# A nanobody against frataxin, side chain by side chain

The starting design is a nanobody that rests its three binding loops, or CDRs, against frataxin from Pleistophoridae.

Target sequence: MLQKIADQRSYLTAAHNTLTALEKKLDNDYGEIEHNNNVIEYTVDGVGRYVVSRQPSVMELWVSSPITGPSKFGMVEKKFVEKKNGMEIMKYFEMEMERIKRMLGNR

Starting nanobody: QVQLQESGGGLVQAGGSLRLSCAVSGISASKLITYWYRQAPGKQRELVAIIGILLLTKYADSAKGRFTISRDNTKNTVYLQMDNLKPEDTAVYYCNADNNYGSYWGQGTQVTVSS

In silico complex, binder last:
Amino acid sequence: MLQKIADQRSYLTAAHNTLTALEKKLDNDYGEIEHNNNVIEYTVDGVGRYVVSRQPSVMELWVSSPITGPSKFGMVEKKFVEKKNGMEIMKYFEMEMERIKRMLGNR
Amino acid sequence: QVQLQESGGGLVQAGGSLRLSCAVSGISASKLITYWYRQAPGKQRELVAIIGILLLTKYADSAKGRFTISRDNTKNTVYLQMDNLKPEDTAVYYCNADNNYGSYWGQGTQVTVSS
């Protein structure tokens, strides 16, 4: 129980820091960002809506991409990575931003 | 090993149609974002069409209304249907695809549209 409580506090801190950094990255000219308690929504006209949500019961961050579909990021050493490929969520969004730029013609 | 092979190019009269194929091997095409590019002699390569993993499609202005990108998962192939072709569509057409592991290119197929 004490370890689970400590892990949960570590998750909440890491998730907050990650979502704060992500919000800054998505505050750009390509789309509109909205941050509600547990969810970031990022809407790009002509592409669709990204949804990033906290999943504290499994200590994950979940992303829905209109381009690539769903991805789940687990916490490793205060960072969030997709288990299948080891991609950290900030790098994932760098790749998604390049795809958005191609779809908008800004390449 | 992921490989892309284009086919379906050739010589066609203005106003005609062609269907280009991008055959994918080594991975399911449904796991790739696929692009068609073209490059005319002396010009920069330009993006023509995109199909996302969830089938979201986008087209360059020059292609809208005339070209259609699609994917057939049973044949593991992405198509570019090109209708109402014009001489300015003459180019080498390239299939490109990517995922979070890499980016892959075909060798290109020549499309020539005569007046």

Residues are numbered sequentially along each chain, without an antibody numbering scheme. The binder's CDR2 lies along the target loop from Pro66 to Gly69 and reaches the target's Val47 and Met103. CDR1 and CDR3 meet a target helix bearing Arg99 and Arg102. All structures and binding effects here come from computation, not experiment.

Each design modifies the incumbent, the best design so far, and is compared with it.

## CDR2 and its neighbouring loops

The first design puts lysine in place of the binder's Ile53, which lies against the target's Thr68 and shares a backbone hydrogen bond with its Ile67. With lysine, the binder is predicted to hold the target less firmly. No reliable bound structure emerges. Lysine could make the same backbone bond, so the likelier problem is a flexible, charged side chain replacing compact packing.

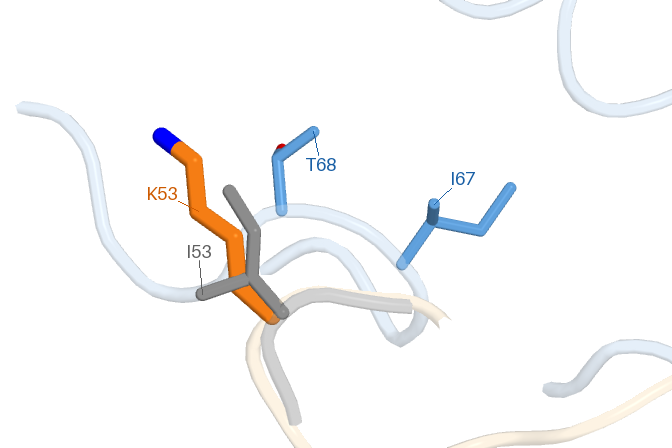
Lysine in place of Ile53 beside the target's Ile67 and Thr68, with the old side chain gray, the new one orange and target residues blue. Throughout, dashed lines are the polar contacts of just the one model drawn; the text follows the consensus of the predictions, so the two can differ.

Next come leucine for Ile33, threonine for Leu54, serine for Asn99 and phenylalanine for Asn100. On the target, Ile33 touches Ile67, Thr68 and Arg99, Leu54 meets Gly69, and Asn99 only grazes Met95 and Arg99. Asn100 hydrogen-bonds to Arg99 and rests on Met87 and Met95. On this prediction, the set would make binding much weaker. The binder's placement becomes uncertain, and no single substitution can be blamed.

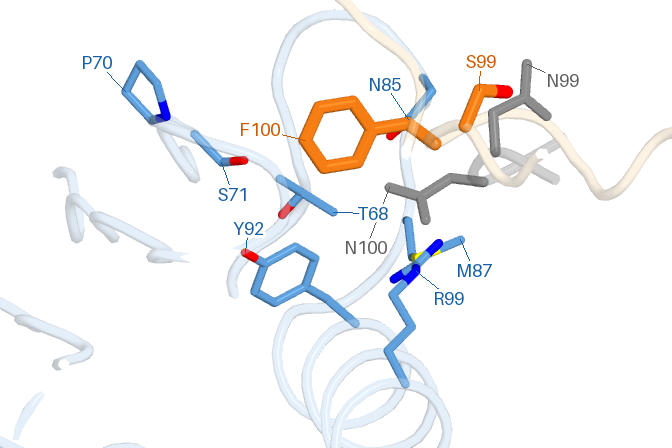
Phenylalanine at 100 and serine at 99, with target residues including Met87, Tyr92 and Arg99.

Another design pairs phenylalanine at 100 with glycine for Leu54, giving up the leucine that meets the target's Gly69. It also puts threonine for Ser28 and lysine for Ser30, where neither serine has a lasting contact. Introducing these is expected to lower binding sharply, and no convincing complex forms. Phenylalanine lacks asparagine's hydrogen-bonding amide, but position 54 changes in both designs too.

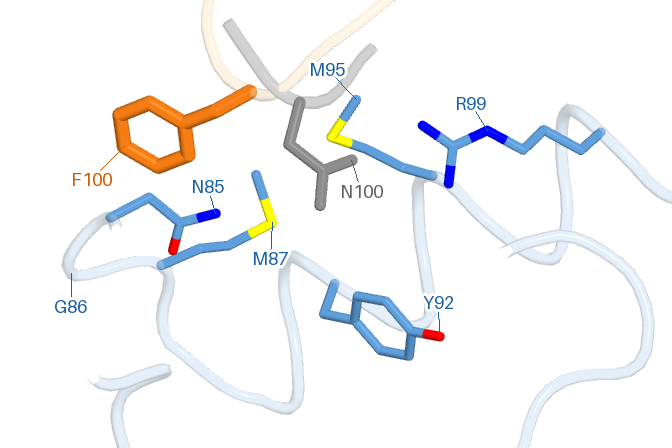
Phenylalanine in place of Asn100 near the target's Met87, Met95 and Arg99.

Now aspartate takes the place of Leu56, which nestles against the target's Val47 and Met103. With it, the modelled binder holds far less firmly and finds no dependable position. Burying a carboxylate against two hydrophobic side chains probably costs it water without offering a partner in return.

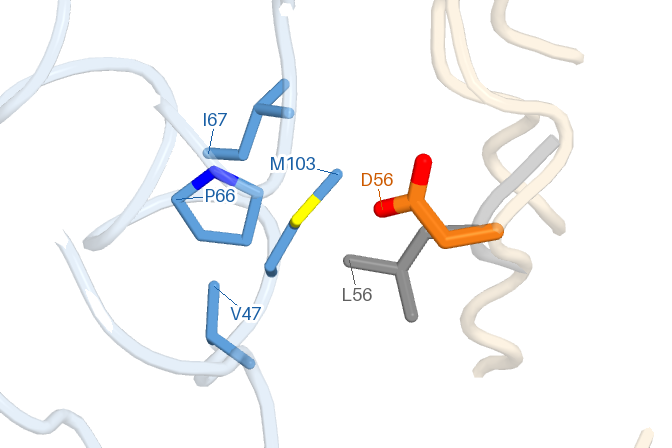
Aspartate at 56, laid onto the incumbent's pose, near the target's Val47, Ile67 and Met103.

## CDR3 and the approach to the helix

Asparagine replaces the binder's Ser103, which has no regular contact with frataxin. On this prediction, binding would be essentially no different. Asparagine also stays clear of the target, and the incumbent keeps its serine.

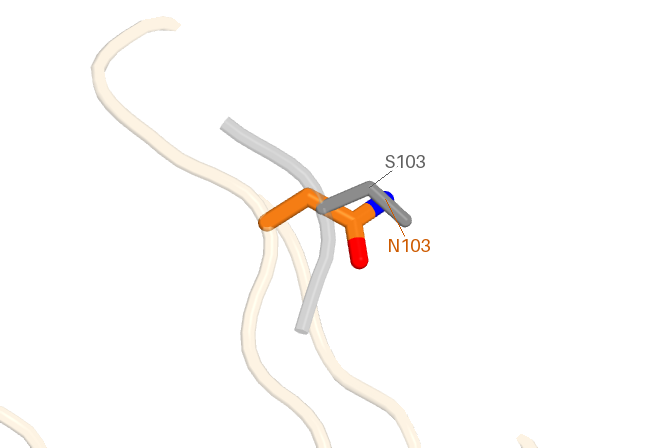
Asparagine in place of the binder's Ser103, with no target residue close enough to draw.

The next design has arginine for Tyr35, histidine for Ile50, glutamine for Ile53 and lysine for Tyr101. Tyr35 hydrogen-bonds to the target's Arg102, and Ile50 leans on Arg102 and Met103. Ile53 lines the target loop, while Tyr101 touches the target's Asn85. Introducing all four is predicted to lower binding greatly, leaving no trustworthy pose. Adding positive charge near the target's arginines is one plausible cause among several.

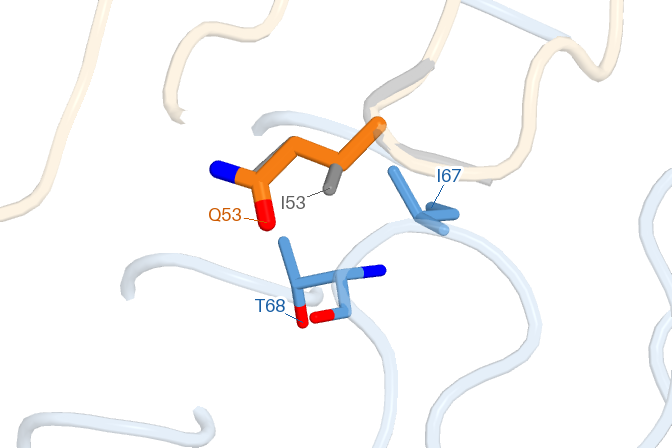
Glutamine at 53, laid onto the incumbent's pose, beside the target's Ile67 and Thr68.

Then glutamate stands in for Asp98, which forms salt bridges with the target's Arg99 and Arg102. With glutamate, the binder is expected to hold much more firmly, and this design becomes the incumbent. Both bridges persist, and the binder's Leu54 now also reaches the target's Pro66. The extra methylene may let the acid meet both arginines with less strain.

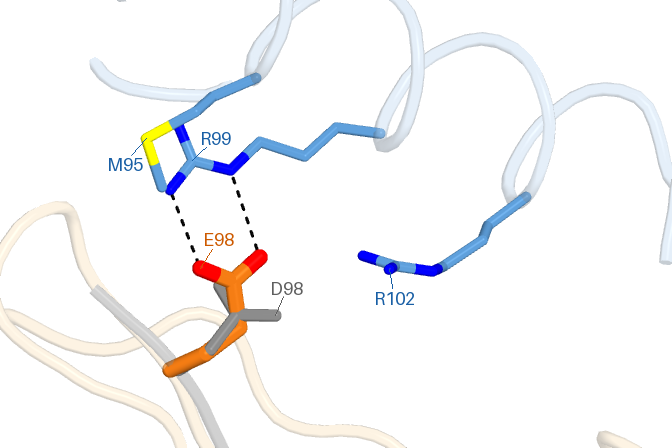
Glutamate in place of Asp98 with the target's Met95, Arg99 and Arg102.

## The target loop and the hydrophobic patch

Methionine goes in place of Leu54, which touches the target's Pro66 and Gly69. On this prediction, binding would be stronger, so methionine is carried forward. It spreads across Pro66, Ile67, Thr68 and Gly69, and the position gains a backbone hydrogen bond with Ile67. An unbranched, nonpolar chain seems to follow this loop more closely than leucine can.

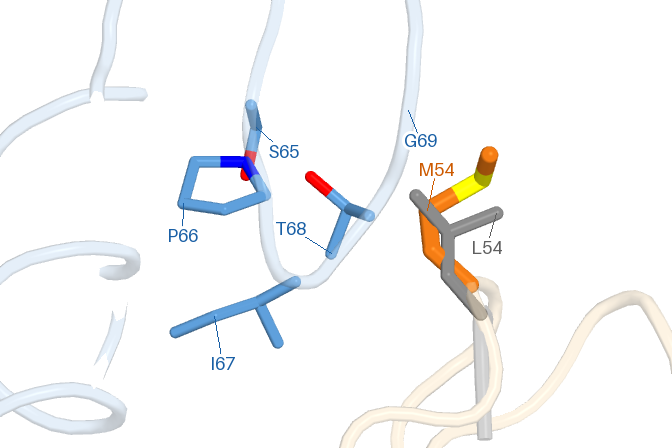
Methionine in place of Leu54 along the target's Ser65 through Gly69.

The following design puts aspartate for Ile50, which sits on the target's Arg102 and Met103, and tyrosine for Asn100, a hydrogen-bond partner of its Arg99. Introducing the pair is expected to lower binding steeply. The complex is no longer well defined. Lost hydrophobic cover at 50, a bulky ring at 100, or both could be responsible.

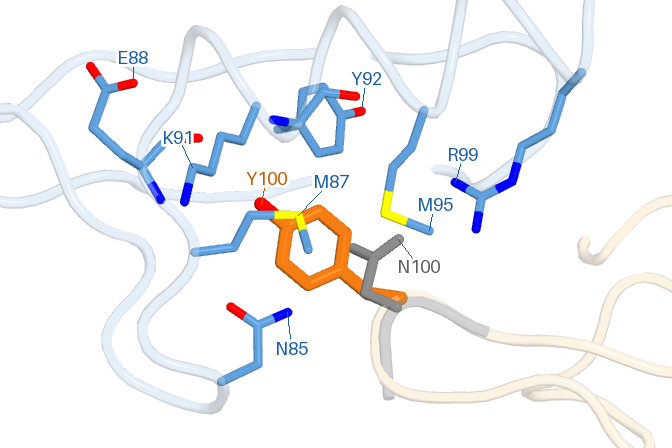
Tyrosine at 100, laid onto the incumbent's pose, near the target's Met87, Tyr92, Met95 and Arg99.

Lysine now replaces Leu56, the residue against the target's Val47 and Met103. With lysine, the modelled grip is far less firm. The new side chain still touches both residues, so contacts alone do not explain the loss. Taken with the aspartate result, it suggests that this patch dislikes charge of either sign.

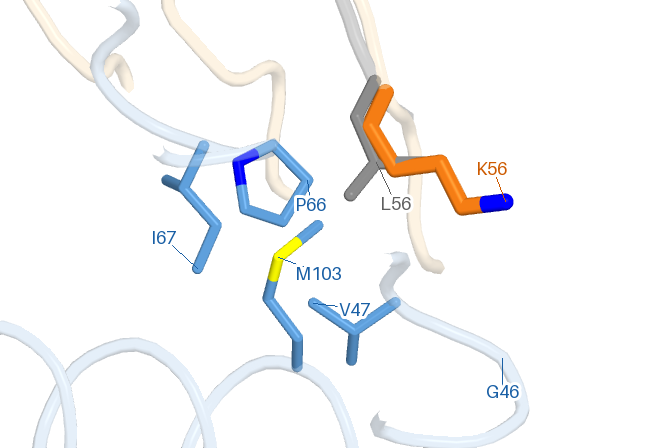
Lysine in place of Leu56 near the target's Gly46, Val47 and Met103.

## Around the two arginines

Isoleucine takes the place of Glu98, the acid bridging the target's Arg99 and Arg102. On this prediction, binding would be much weaker, with no clear docking position. A hydrocarbon cannot form salt bridges, which argues that charge is central to what this position supplies.

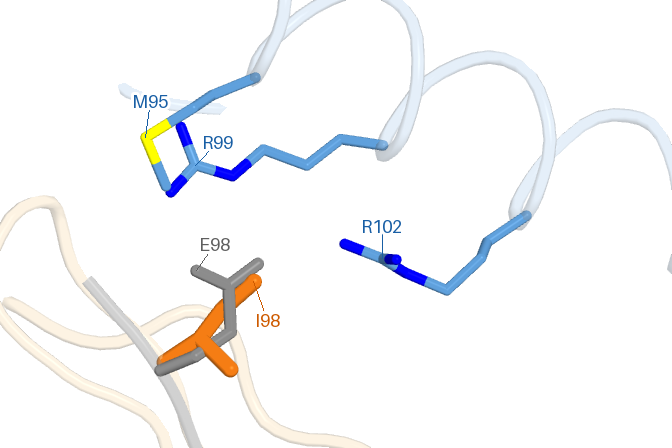
Isoleucine at 98, laid onto the incumbent's pose, by the target's Met95, Arg99 and Arg102.

Next, phenylalanine replaces Tyr35, which both packs against and hydrogen-bonds to the target's Arg102, and arginine replaces Ile53, beside the target's Ile67 and Thr68. Introducing them is predicted to lower binding heavily, and the binder's position is left unresolved. Phenylalanine lacks the bonding hydroxyl, while arginine echoes the earlier lysine at 53. Either could contribute.

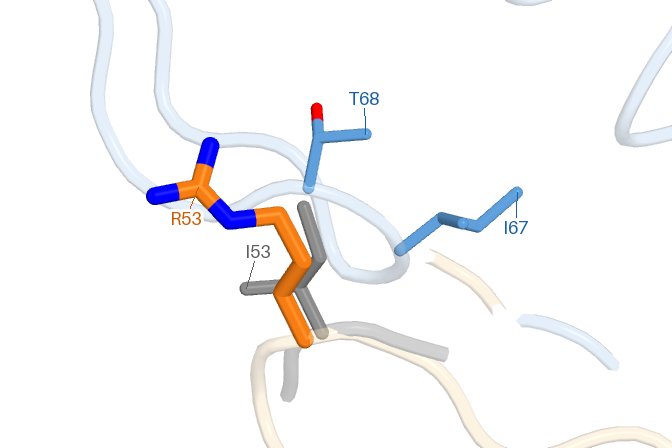
Arginine in place of Ile53 beside the target's Ile67 and Thr68.

## The middle and margins of the interface

Valine replaces both Gly52, which only brushes the target's Ile67, and Tyr101, which rests on its Asn85. With both valines, the binder is expected to hold more firmly, making this the incumbent. Val52 contacts the target's Ile67 and Met103, Val101 has no stable contact, and the backbone of the binder's Asn99 gains a hydrogen bond to the target's Arg99. Filling a hydrophobic gap at 52 is an attractive explanation, though neither substitution is tested alone.

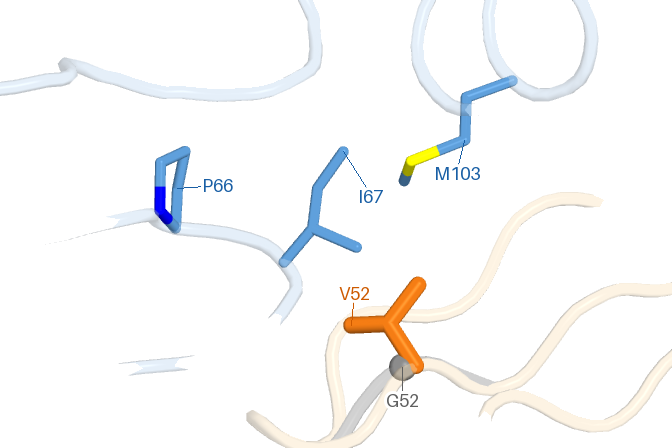
Valine in place of Gly52 near the target's Pro66, Ile67 and Met103.

Alanine goes in place of Ser28, a CDR1 residue that stands clear of the target. On this prediction, binding would be about the same. Alanine makes no lasting contact either, and serine stays.

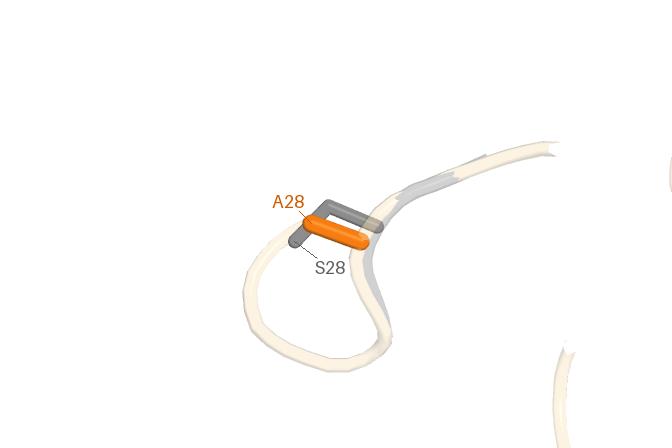
Alanine in place of Ser28, with no target residue close enough to draw.

Another design has phenylalanine for Ile50, against the target's Arg102 and Met103, and glutamate for Asn100, against its Met87, Met95 and Arg99. Introducing these is predicted to lower binding substantially. Phe50 keeps the same neighbours, but Glu100 trades its old ones for the target's Asn85. The binder's Lys58 and Asn99 also lose their hydrogen bonds to the target, suggesting a shift across the interface.

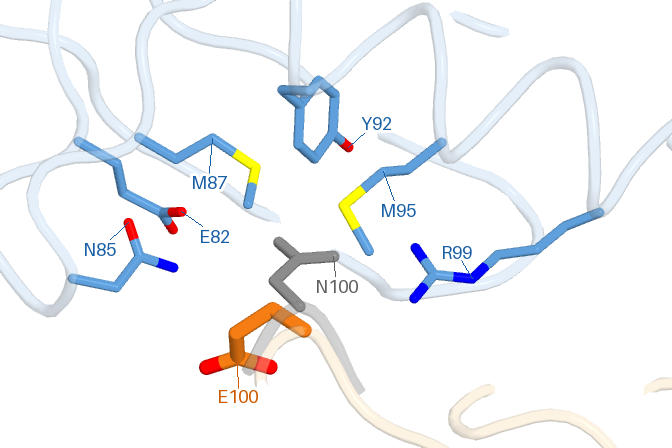
Glutamate in place of Asn100 among target residues including Asn85, Met87 and Arg99.

## The far end of CDR2

This design puts arginine for Met54, valine for Lys58, aspartate for Asn99 and phenylalanine for Asn100. Met54 covers the target loop, Lys58 hydrogen-bonds to the backbone of the target's Gly46, and both asparagines hydrogen-bond to its Arg99. With these substitutions, the computed hold is far less firm. Arg54 touches only Pro66 and Gly69, and Phe100 moves to Thr68, Asn85 and Tyr92. All four positions lose their hydrogen bonds, so the damage may well be shared.

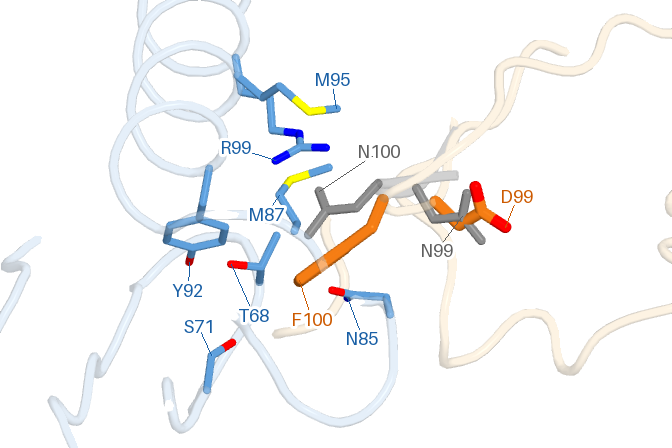
Phenylalanine at 100 and aspartate at 99, with target residues including Thr68, Asn85, Tyr92 and Arg99.

Then arginine replaces Lys58, which contacts the target's Gly46 and Met103. Alongside come glycine for Leu55, isoleucine for Thr57 and asparagine for the binder's Ser103, all positions without steady contacts. On this prediction, binding would be stronger, and all four enter the incumbent. Arg58 keeps the Gly46 hydrogen bond and the Met103 contact, the other three remain off the target, and Asn100 lets go of the target's Met95. These contacts do not account for the gain.

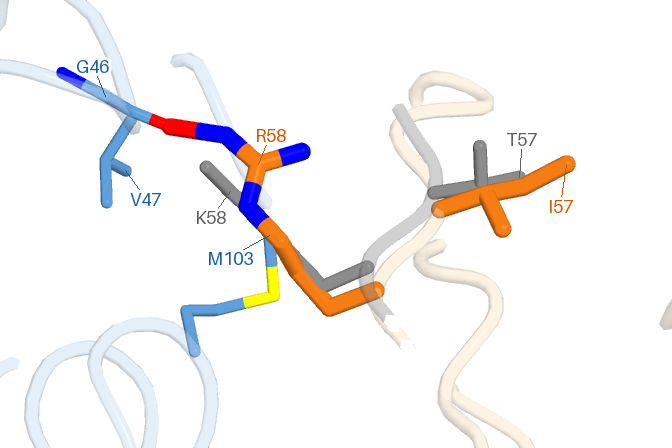
Arginine at 58 and isoleucine at 57 near the target's Gly46, Val47 and Met103.

Alanine now replaces Met54 along the target loop, and lysine returns for Arg58 beside the target's Gly46. Aspartates replace the binder's Lys31 and Asn103, neither in regular contact. Introducing this set is expected to lower binding. Lys58 keeps its hydrogen bond and the aspartates make no steady contacts. Ala54 retains the backbone bond with Ile67 but loses all of methionine's packing, a likely contributor.

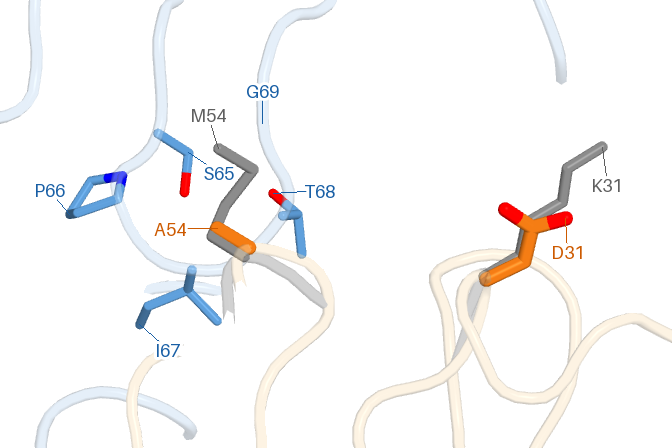
Alanine at 54 and aspartate at 31, with the target's Ser65 through Gly69.

## What frataxin asks of a binder

The best design overall carries Val52, Met54, Gly55, Ile57, Arg58, Glu98, Val101 and Asn103. It is predicted to bind far better than the start, through a confidently modelled interface.

Final nanobody: QVQLQESGGGLVQAGGSLRLSCAVSGISASKLITYWYRQAPGKQRELVAIIVIMGLIRYADSAKGRFTISRDNTKNTVYLQMDNLKPEDTAVYYCNAENNVGNYWGQGTQVTVSS

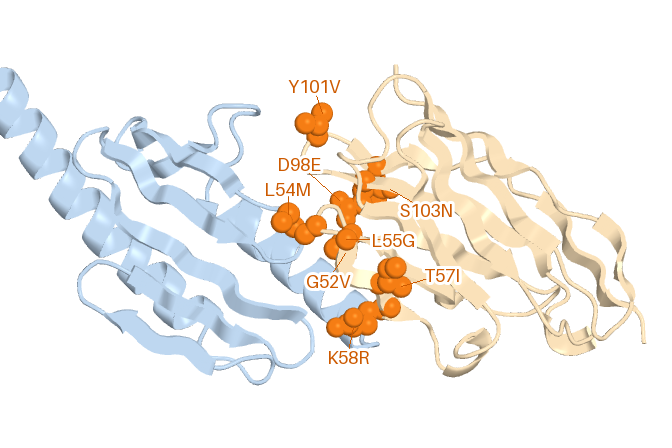
The final complex, with the target pale blue, the binder pale orange and side chains that differ from the start as orange spheres.

The predictions favor an acid at binder position 98 facing the target's Arg99 and Arg102, with glutamate preferred to aspartate. They also favor nonpolar side chains on the target's loop and hydrophobic patch: isoleucine at 53, methionine at 54, leucine at 56 and probably valine at 52. Lysine or arginine at 58 supplies a hydrogen bond to the target's Gly46.

The binder's Ile33, Tyr35, Ile50 and Asn100 look worth keeping, although they are only ever changed alongside other residues. In the final model, Asn100 hydrogen-bonds to the target's Glu82 as well as Arg99. Binder positions 28 and 103 appear tolerant of modest changes.

The predictions argue most clearly against a charge at 56, lysine at 53 and losing the acid at 98, and more tentatively against an aromatic ring at 100.